Design review of a minibinder against a thioesterase domain-containing protein

The target was a thioesterase domain-containing protein with this sequence: MTVMTAAAIEEFLDEVFPQRQGTIEGVDEMRATMSLAIEDEHLRPGSCVSGPTLMGLADVCLYVAILAQVGPEPMAVTTDLNCHFLRRARGDRDLIANARIVKLGRRLAVGEVQLFSAGEEAPVALVTATYALPDGD

The starting binder, 66 residues long, was: SLLAVTLNFTLELENPRTVENFDKKDDKLRKKQEKALDKVHDAFWAENGGDEDAVLEIRVRFKVKQ

In silico complex, binder last:
């Protein structure tokens, strides 16, 4: 059960983060899934998906999972992100992100994100990240 | 090579408390950092793309103003 629906999160992000990329495919308790249709701007020479694109989608996907749990929070910010690039990400497939919140406290959220090329079982990247949540006072 | 390649990047960003209010200075820094990441990422795959035991790890830290 989540505080925000995927639709509510989309509306929120359209206002506070309109430059974000990707589509929310779903949210669940401590989890979110996003997809990104790959366009030329996401590619490097040789038609693979760029590192910034991979890391960016993972970051947004974890933020979506957090919003689904805590409600609208425009001041939640990433403090660190660690990405293991495991395989080249194909430019001819959608990019899929699956986020899981591992720990959710009052001031910090820690999560992991797996990234996939659509239709492939093995992830192209594995991400861990921490978000700082603002004090509520 | 049988060794994993680990690189560490520390990105120090001014606090982007509002997503809509990034100034041109912060955007320029972000783009410079993305170009550096692209360079490392491209080079890794060019040198190690056929090695099942090769993994690139990149760590990013954001400085949060207090």

Every structure and every effect on binding described here was computed, and none was measured in an experiment.

In step 1, H41S, applied to the starting binder, yielded a looser predicted binder. His41, on the binder's helix, had rested against the target's Ser50, Gly51 and Phe85. With serine there, the binder could not be placed reliably on the target. Serine was probably too short to fill the space between those residues as the histidine ring had. The starting design remained the incumbent, the best design so far.

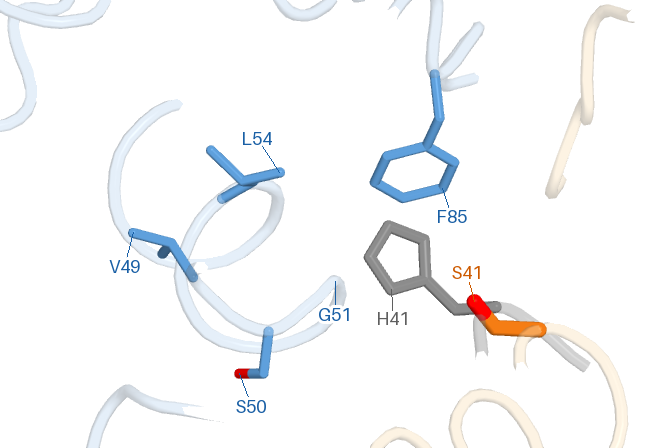
H41S is shown with the old side chain in gray, the new one in orange, and the target's Val49, Ser50, Gly51, Leu54 and Phe85 in blue. Dashes in these pictures mark polar contacts in a single prediction; the description keeps to bonds found in a majority of the models.

With L56Y in place in step 2, the binder was predicted to underperform the incumbent. Leu56, on the binder's second strand, had both hydrogen-bonded backbone to backbone with the target's Phe85 and packed against it. The variant had no dependable pose, so crowding by the larger, more polar tyrosine was only a possible explanation.

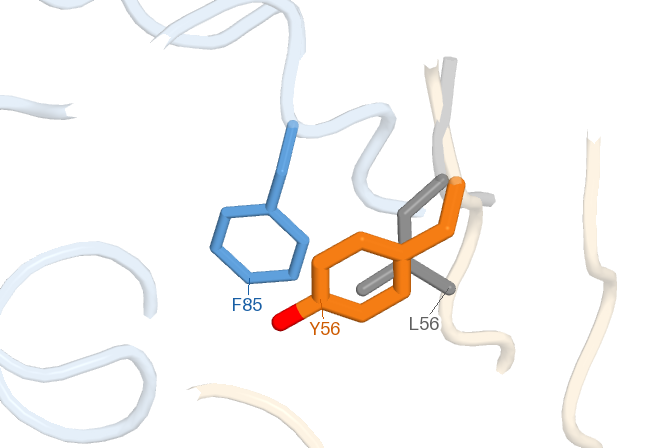
L56Y is shown beside the target's Phe85.

In step 3, the L56F variant was set against the incumbent, and its computed binding was inferior. Again the placement was uncertain. Phenylalanine lacks tyrosine's hydroxyl, which suggested that polarity was not the whole problem and that a rigid ring fitted poorly beside the target's Phe85.

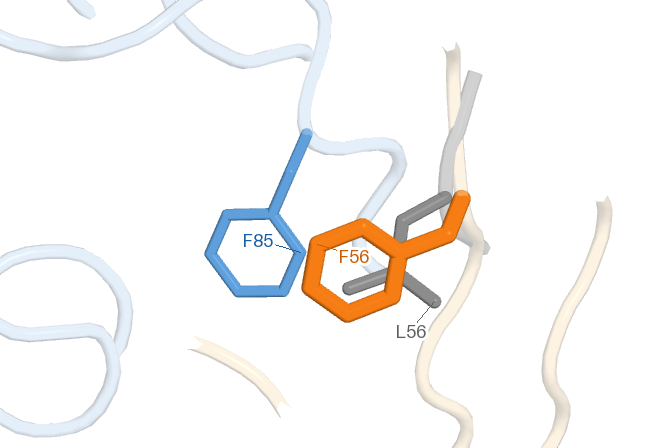
L56F is shown next to the target's Phe85.

Step 4 applied L56V and yielded a much looser predicted binder. No trustworthy pose emerged to show what became of the contact with the target's Phe85. Valine is smaller than leucine and generally suits strands, so neither reduced bulk nor strand preference appeared sufficient here. Leu56 stayed.

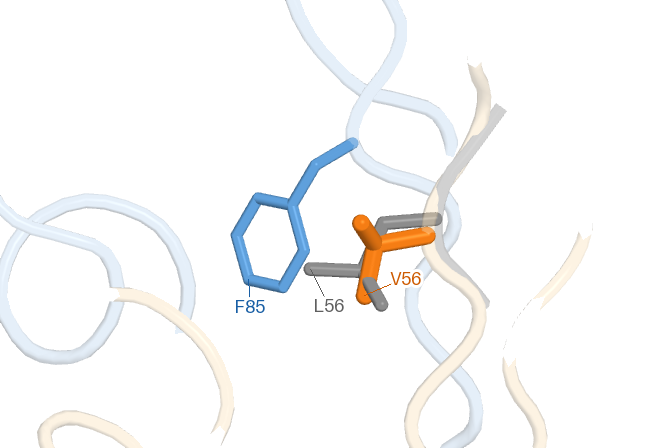
L56V is shown with the target's Phe85.

With L37I in place in step 5, the binder outperformed the incumbent in predicted binding. On the binder's helix, Leu37 had touched the target's Pro52 and Met55. Ile37 kept both and added Gly51, while the binder's Ile58 also came into contact with Met55. The two side chains are equal in size, so moving the branch nearer the backbone probably let helix and strand close more snugly around this nonpolar patch. The L37I design became the incumbent.

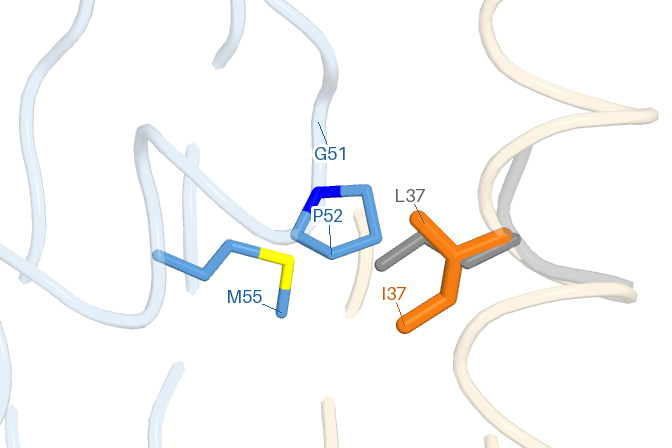
L37I is shown with the target's Gly51, Pro52 and Met55.

In step 6, the L56I variant was set against the new incumbent, and its modelled binding was far inferior. Ile56 retained both the backbone hydrogen bond and the packing with the target's Phe85. Elsewhere, the binder's Pro16, Ile37 and His41 lost contact with the target's Val77, Gly51 and Ser50, respectively. A branch close to the backbone, shared with valine, may have altered how the binder sat. The same swap that had helped at position 37 was dropped here.

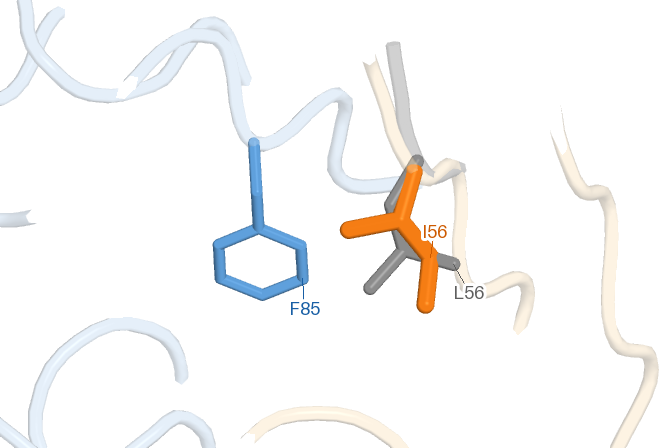
L56I is shown alongside the target's Phe85.

V60K, applied in step 7, yielded what was predicted to be a much looser binder. Val60, on the binder's second strand, had formed a backbone hydrogen bond with the target's Leu81. The variant could not be positioned with confidence. A long, charged side chain was probably hard to accommodate near the target's nonpolar Leu81 and Met55, and valine was retained.

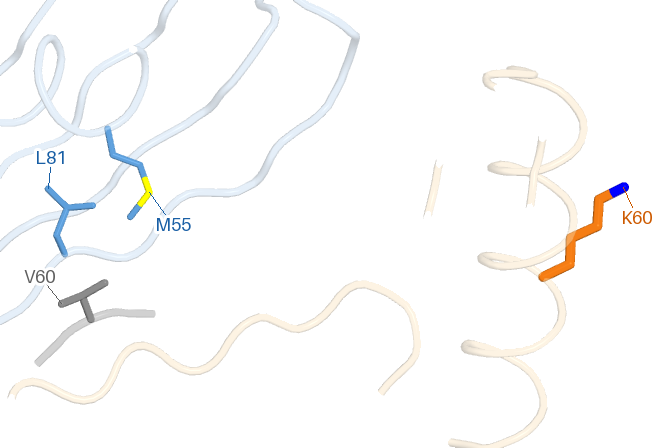
V60K is shown with the variant laid onto the earlier design's pose, near the target's Met55 and Leu81.

With L56Y in place in step 8, this time alongside Ile37, the binder was predicted to underperform the incumbent by a wide margin. Tyr56 preserved leucine's backbone bond and packing with the target's Phe85, but the binder's His41 parted from Ser50 and its Val19 from Phe17. The binder's Arg17 left the target's Met75 for a salt bridge with Asp59 and hydrogen bonds to Thr78 and Tyr131. These polar gains apparently did not repay the lost packing. Leucine stayed, its shape seemingly better suited than any replacement tried.

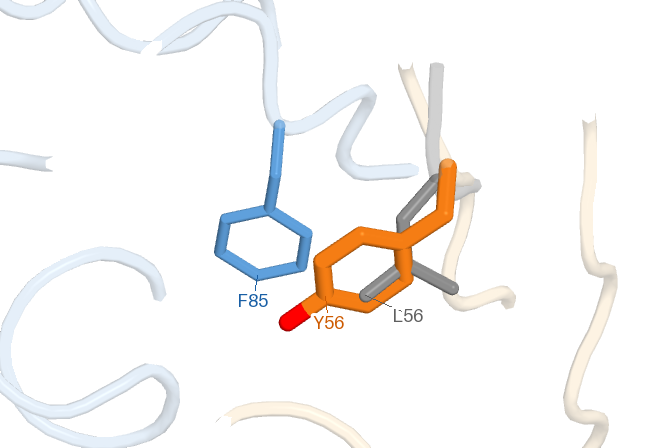
L56Y is shown against the target's Phe85.

In step 9, the W45E variant was compared with the incumbent, and its predicted binding was inferior. Trp45, on the binder's helix, had spread across the target's Phe85, Leu86, Arg87 and Arg88. Glutamate offered only a salt bridge to Arg88, and the binder's Pro16, Arg17 and Val19 also lost contacts. Although the target's arginines made an acid plausible, this patch seemed to prefer a broad ring, against which arginine side chains can also lie. Trp45 was kept.

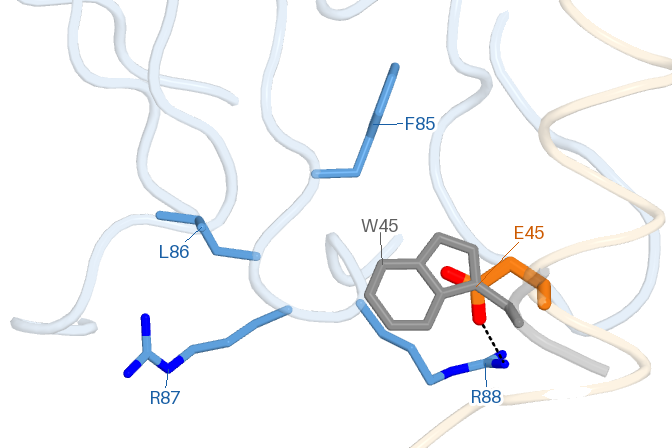
W45E is shown with the target's Phe85, Leu86, Arg87 and Arg88.

Step 10 applied V60R and yielded a far looser binder in the computation. As with lysine, no reliable pose was found in place of the one that had paired Val60 with the target's Leu81. The two results supported the inference that this strand position could not house a long, positively charged side chain. The incumbent stood.

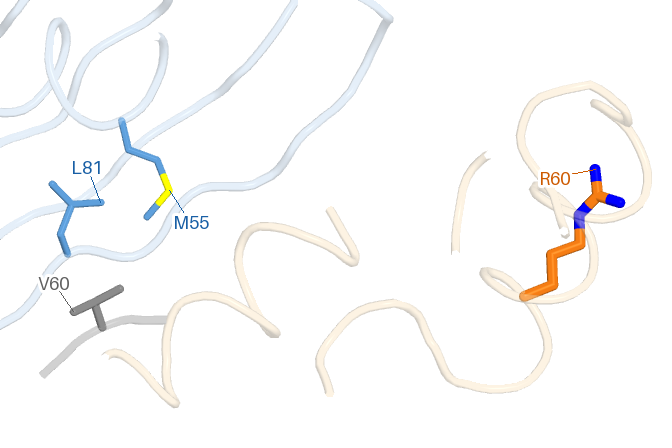
V60R is shown with the variant laid onto the earlier design's pose, beside the target's Met55 and Leu81.

With F62T in place in step 11, the binder was predicted to outperform the incumbent. Phe62, farther along the second strand, had leaned on the target's Thr78 and Thr79. Threonine kept only the backbone hydrogen bond to Thr79. The binder's Ile37 also lost the target's Gly51, and its Asp42 lost both packing and a salt bridge with Arg44. The contacts therefore did not explain the gain, though a small, polar, strand-favoring residue may have suited this polar stretch. F62T was carried forward with L37I.

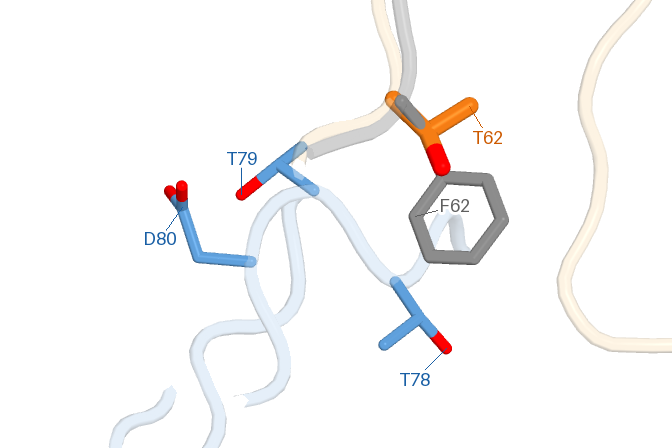
F62T is shown with the target's Thr78, Thr79 and Asp80.

In step 12, the G49W variant was set against that incumbent, and its computed binding was far inferior. Gly49, in the binder loop between helix and second strand, had only grazed the target's Arg88, and tryptophan found no consistent partner. The binder shifted, its Arg17 trading the target's Met75 for Asp59 and its Thr18 losing hydrogen bonds to Ala76, although Ile37 and Asp42 recovered some packing. The loop may have needed glycine's backbone freedom, and the swap was discarded.

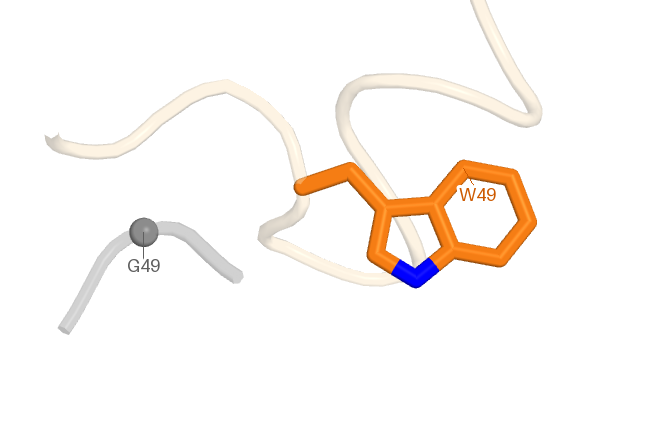
G49W is shown with the old binder laid onto the new pose, with no target residue close enough to be drawn.

T62R, applied in step 13, yielded a much looser predicted binder. Arg62 kept the backbone bond to the target's Thr79 and added packing against it, but the pose moved. The binder's Glu57 and Arg59 gained polar contacts with the target's Asn82 and Asp80, while its Arg17 and Thr18 let go of Met75 and Ala76. Phenylalanine and arginine had both touched more of the target than threonine and fared worse, suggesting that a compact side chain seated the strand better. Thr62 remained.

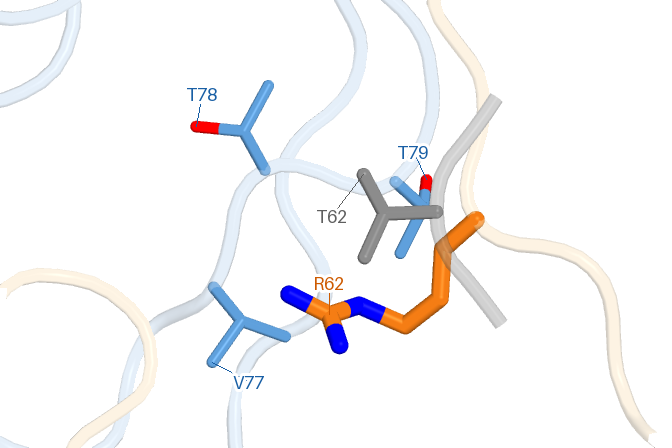
T62R is shown with the target's Val77, Thr78 and Thr79.

With E20F in place in step 14, the binder underperformed the incumbent in modelled binding. Glu20, near the start of the binder's helix, had lain against the target's Phe17. Phe20 instead met Met55, Gly56 and Asp59, with a backbone hydrogen bond to Asp59. Its neighbors Val19 and Asn21 picked up the target's Thr78 and Phe17, while the binder's Arg17 and Thr18 lost Met75 and Ala76. Housing the ring seemed to cost more in rearrangement than it returned, and the swap was not kept.

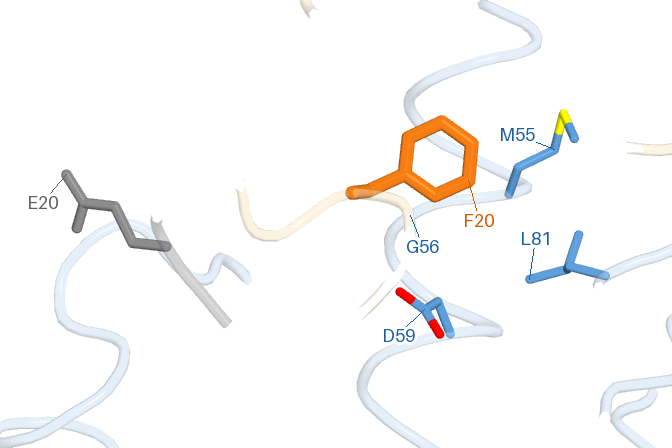
E20F is shown with the old binder laid onto the new pose, among the target's Met55, Gly56, Asp59 and Leu81.

In step 15, the R17I variant was weighed against the incumbent, and its predicted binding was far inferior. Arg17, in the loop before the binder's helix, had packed against the target's Met75, whereas isoleucine merely brushed Asp59 and Thr78. The binder's Thr18 lost hydrogen bonds to the target's Ala76 and Thr78, and gains at binder residues Phe22, Ile37 and Asp42 did not compensate. Arginine's long, flexible chain probably gave a reach that isoleucine lacked, so Arg17 stayed.

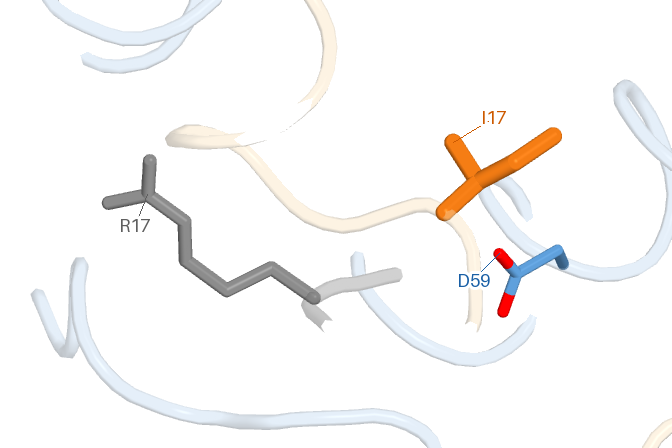
R17I is shown with the old binder laid onto the new pose, near the target's Asp59.

Step 16 applied E20L and yielded a binder expected to be looser. Leucine only skimmed the target's Phe17, where glutamate had packed. The binder's Ile37 and Asp42 regained the target's Gly51 and Arg44, but its Pro16 and Thr18 lost Val77 and Ala76. Neither nonpolar swap helped at position 20, perhaps because an acidic residue tends to stabilize the start of a helix. Glu20 was retained.

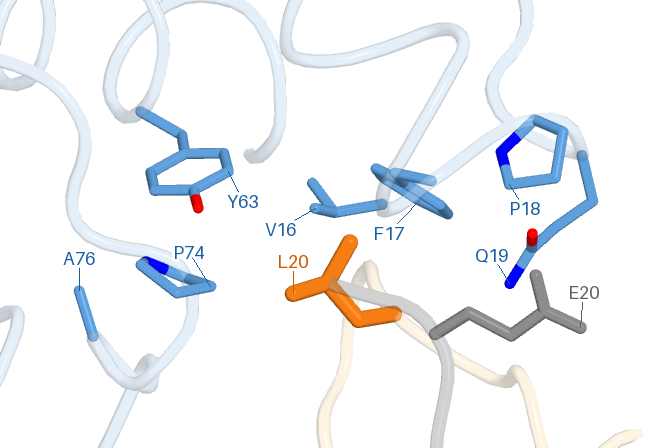
E20L is shown with the target's Val16, Phe17, Pro18, Gln19, Tyr63, Pro74 and Ala76.

With D23L in place in step 17, the binder was predicted to outperform the incumbent by a wide margin. Asp23, on the binder's helix, had made no lasting contact, whereas leucine settled against the target's Val16. The binder's Leu11, Val19 and Phe22 gained packing on the target's Val77, Met75 and Pro74, respectively. Replacing a charge with a helix-friendly nonpolar residue probably let this end of the binder form a continuous hydrophobic surface. The binder's Pro16 lost Val77 and its Thr18 lost the bonds to Ala76, so those same losses were unlikely to explain the earlier setbacks alone. D23L was kept.

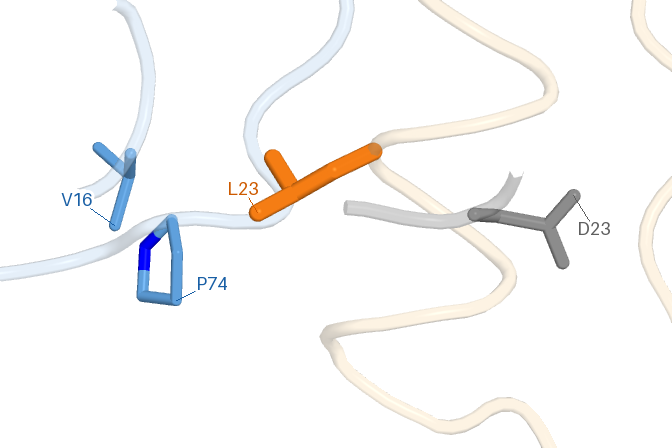
D23L is shown with the old binder laid onto the new pose, beside the target's Val16 and Pro74.

The best design of the series carried D23L, L37I and F62T. It ranked far above the start in predicted binding, and its interface was modelled with confidence. Its sequence was: SLLAVTLNFTLELENPRTVENFLKKDDKLRKKQEKAIDKVHDAFWAENGGDEDAVLEIRVRTKVKQ

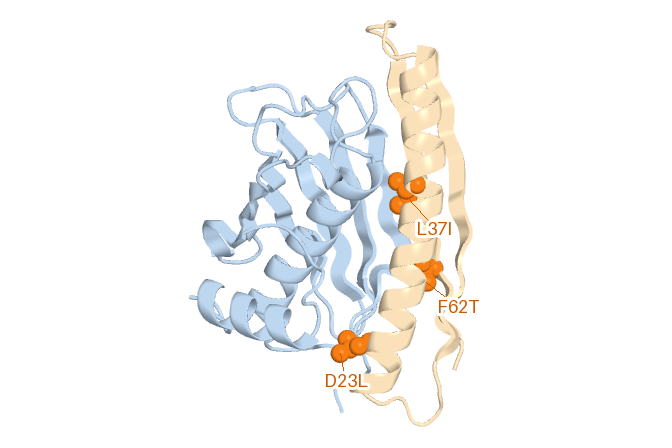
The whole final complex is shown with the target in pale blue, the binder in pale orange, and the side chains that differ from the start as orange spheres.

The predictions favored a binder that paired a strand with the target's, through backbone hydrogen bonds from binder positions 56, 58, 60 and 62 to the target's Phe85, Cys83, Leu81 and Thr79. Along that strand they preferred leucine at 56, a compact nonpolar valine at 60 and a small threonine at 62. On the binder's helix they favored leucine at 23 against the target's Val16, isoleucine at 37 against Gly51, Pro52 and Met55, histidine at 41 against Ser50, Gly51 and Phe85, and tryptophan at 45 across Phe85, Arg87 and Arg88. The binder's Arg17, Glu20 and Gly49 were better left unchanged. In the final model, salt bridges also joined the binder's Arg30, Asp38 and Arg59 to the target's Asp59, Arg44 and Asp80, though no swap tested them.

The predictions disfavored aromatic or beta-branched residues at binder position 56, long positive side chains at 60 and 62, and removal of the rings at 41 and 45. They also weighed against adding hydrophobic residues indiscriminately: the swaps at 17, 20 and 49 all ranked lower, while the one at 23 replaced an unpartnered charge facing a nonpolar part of the target.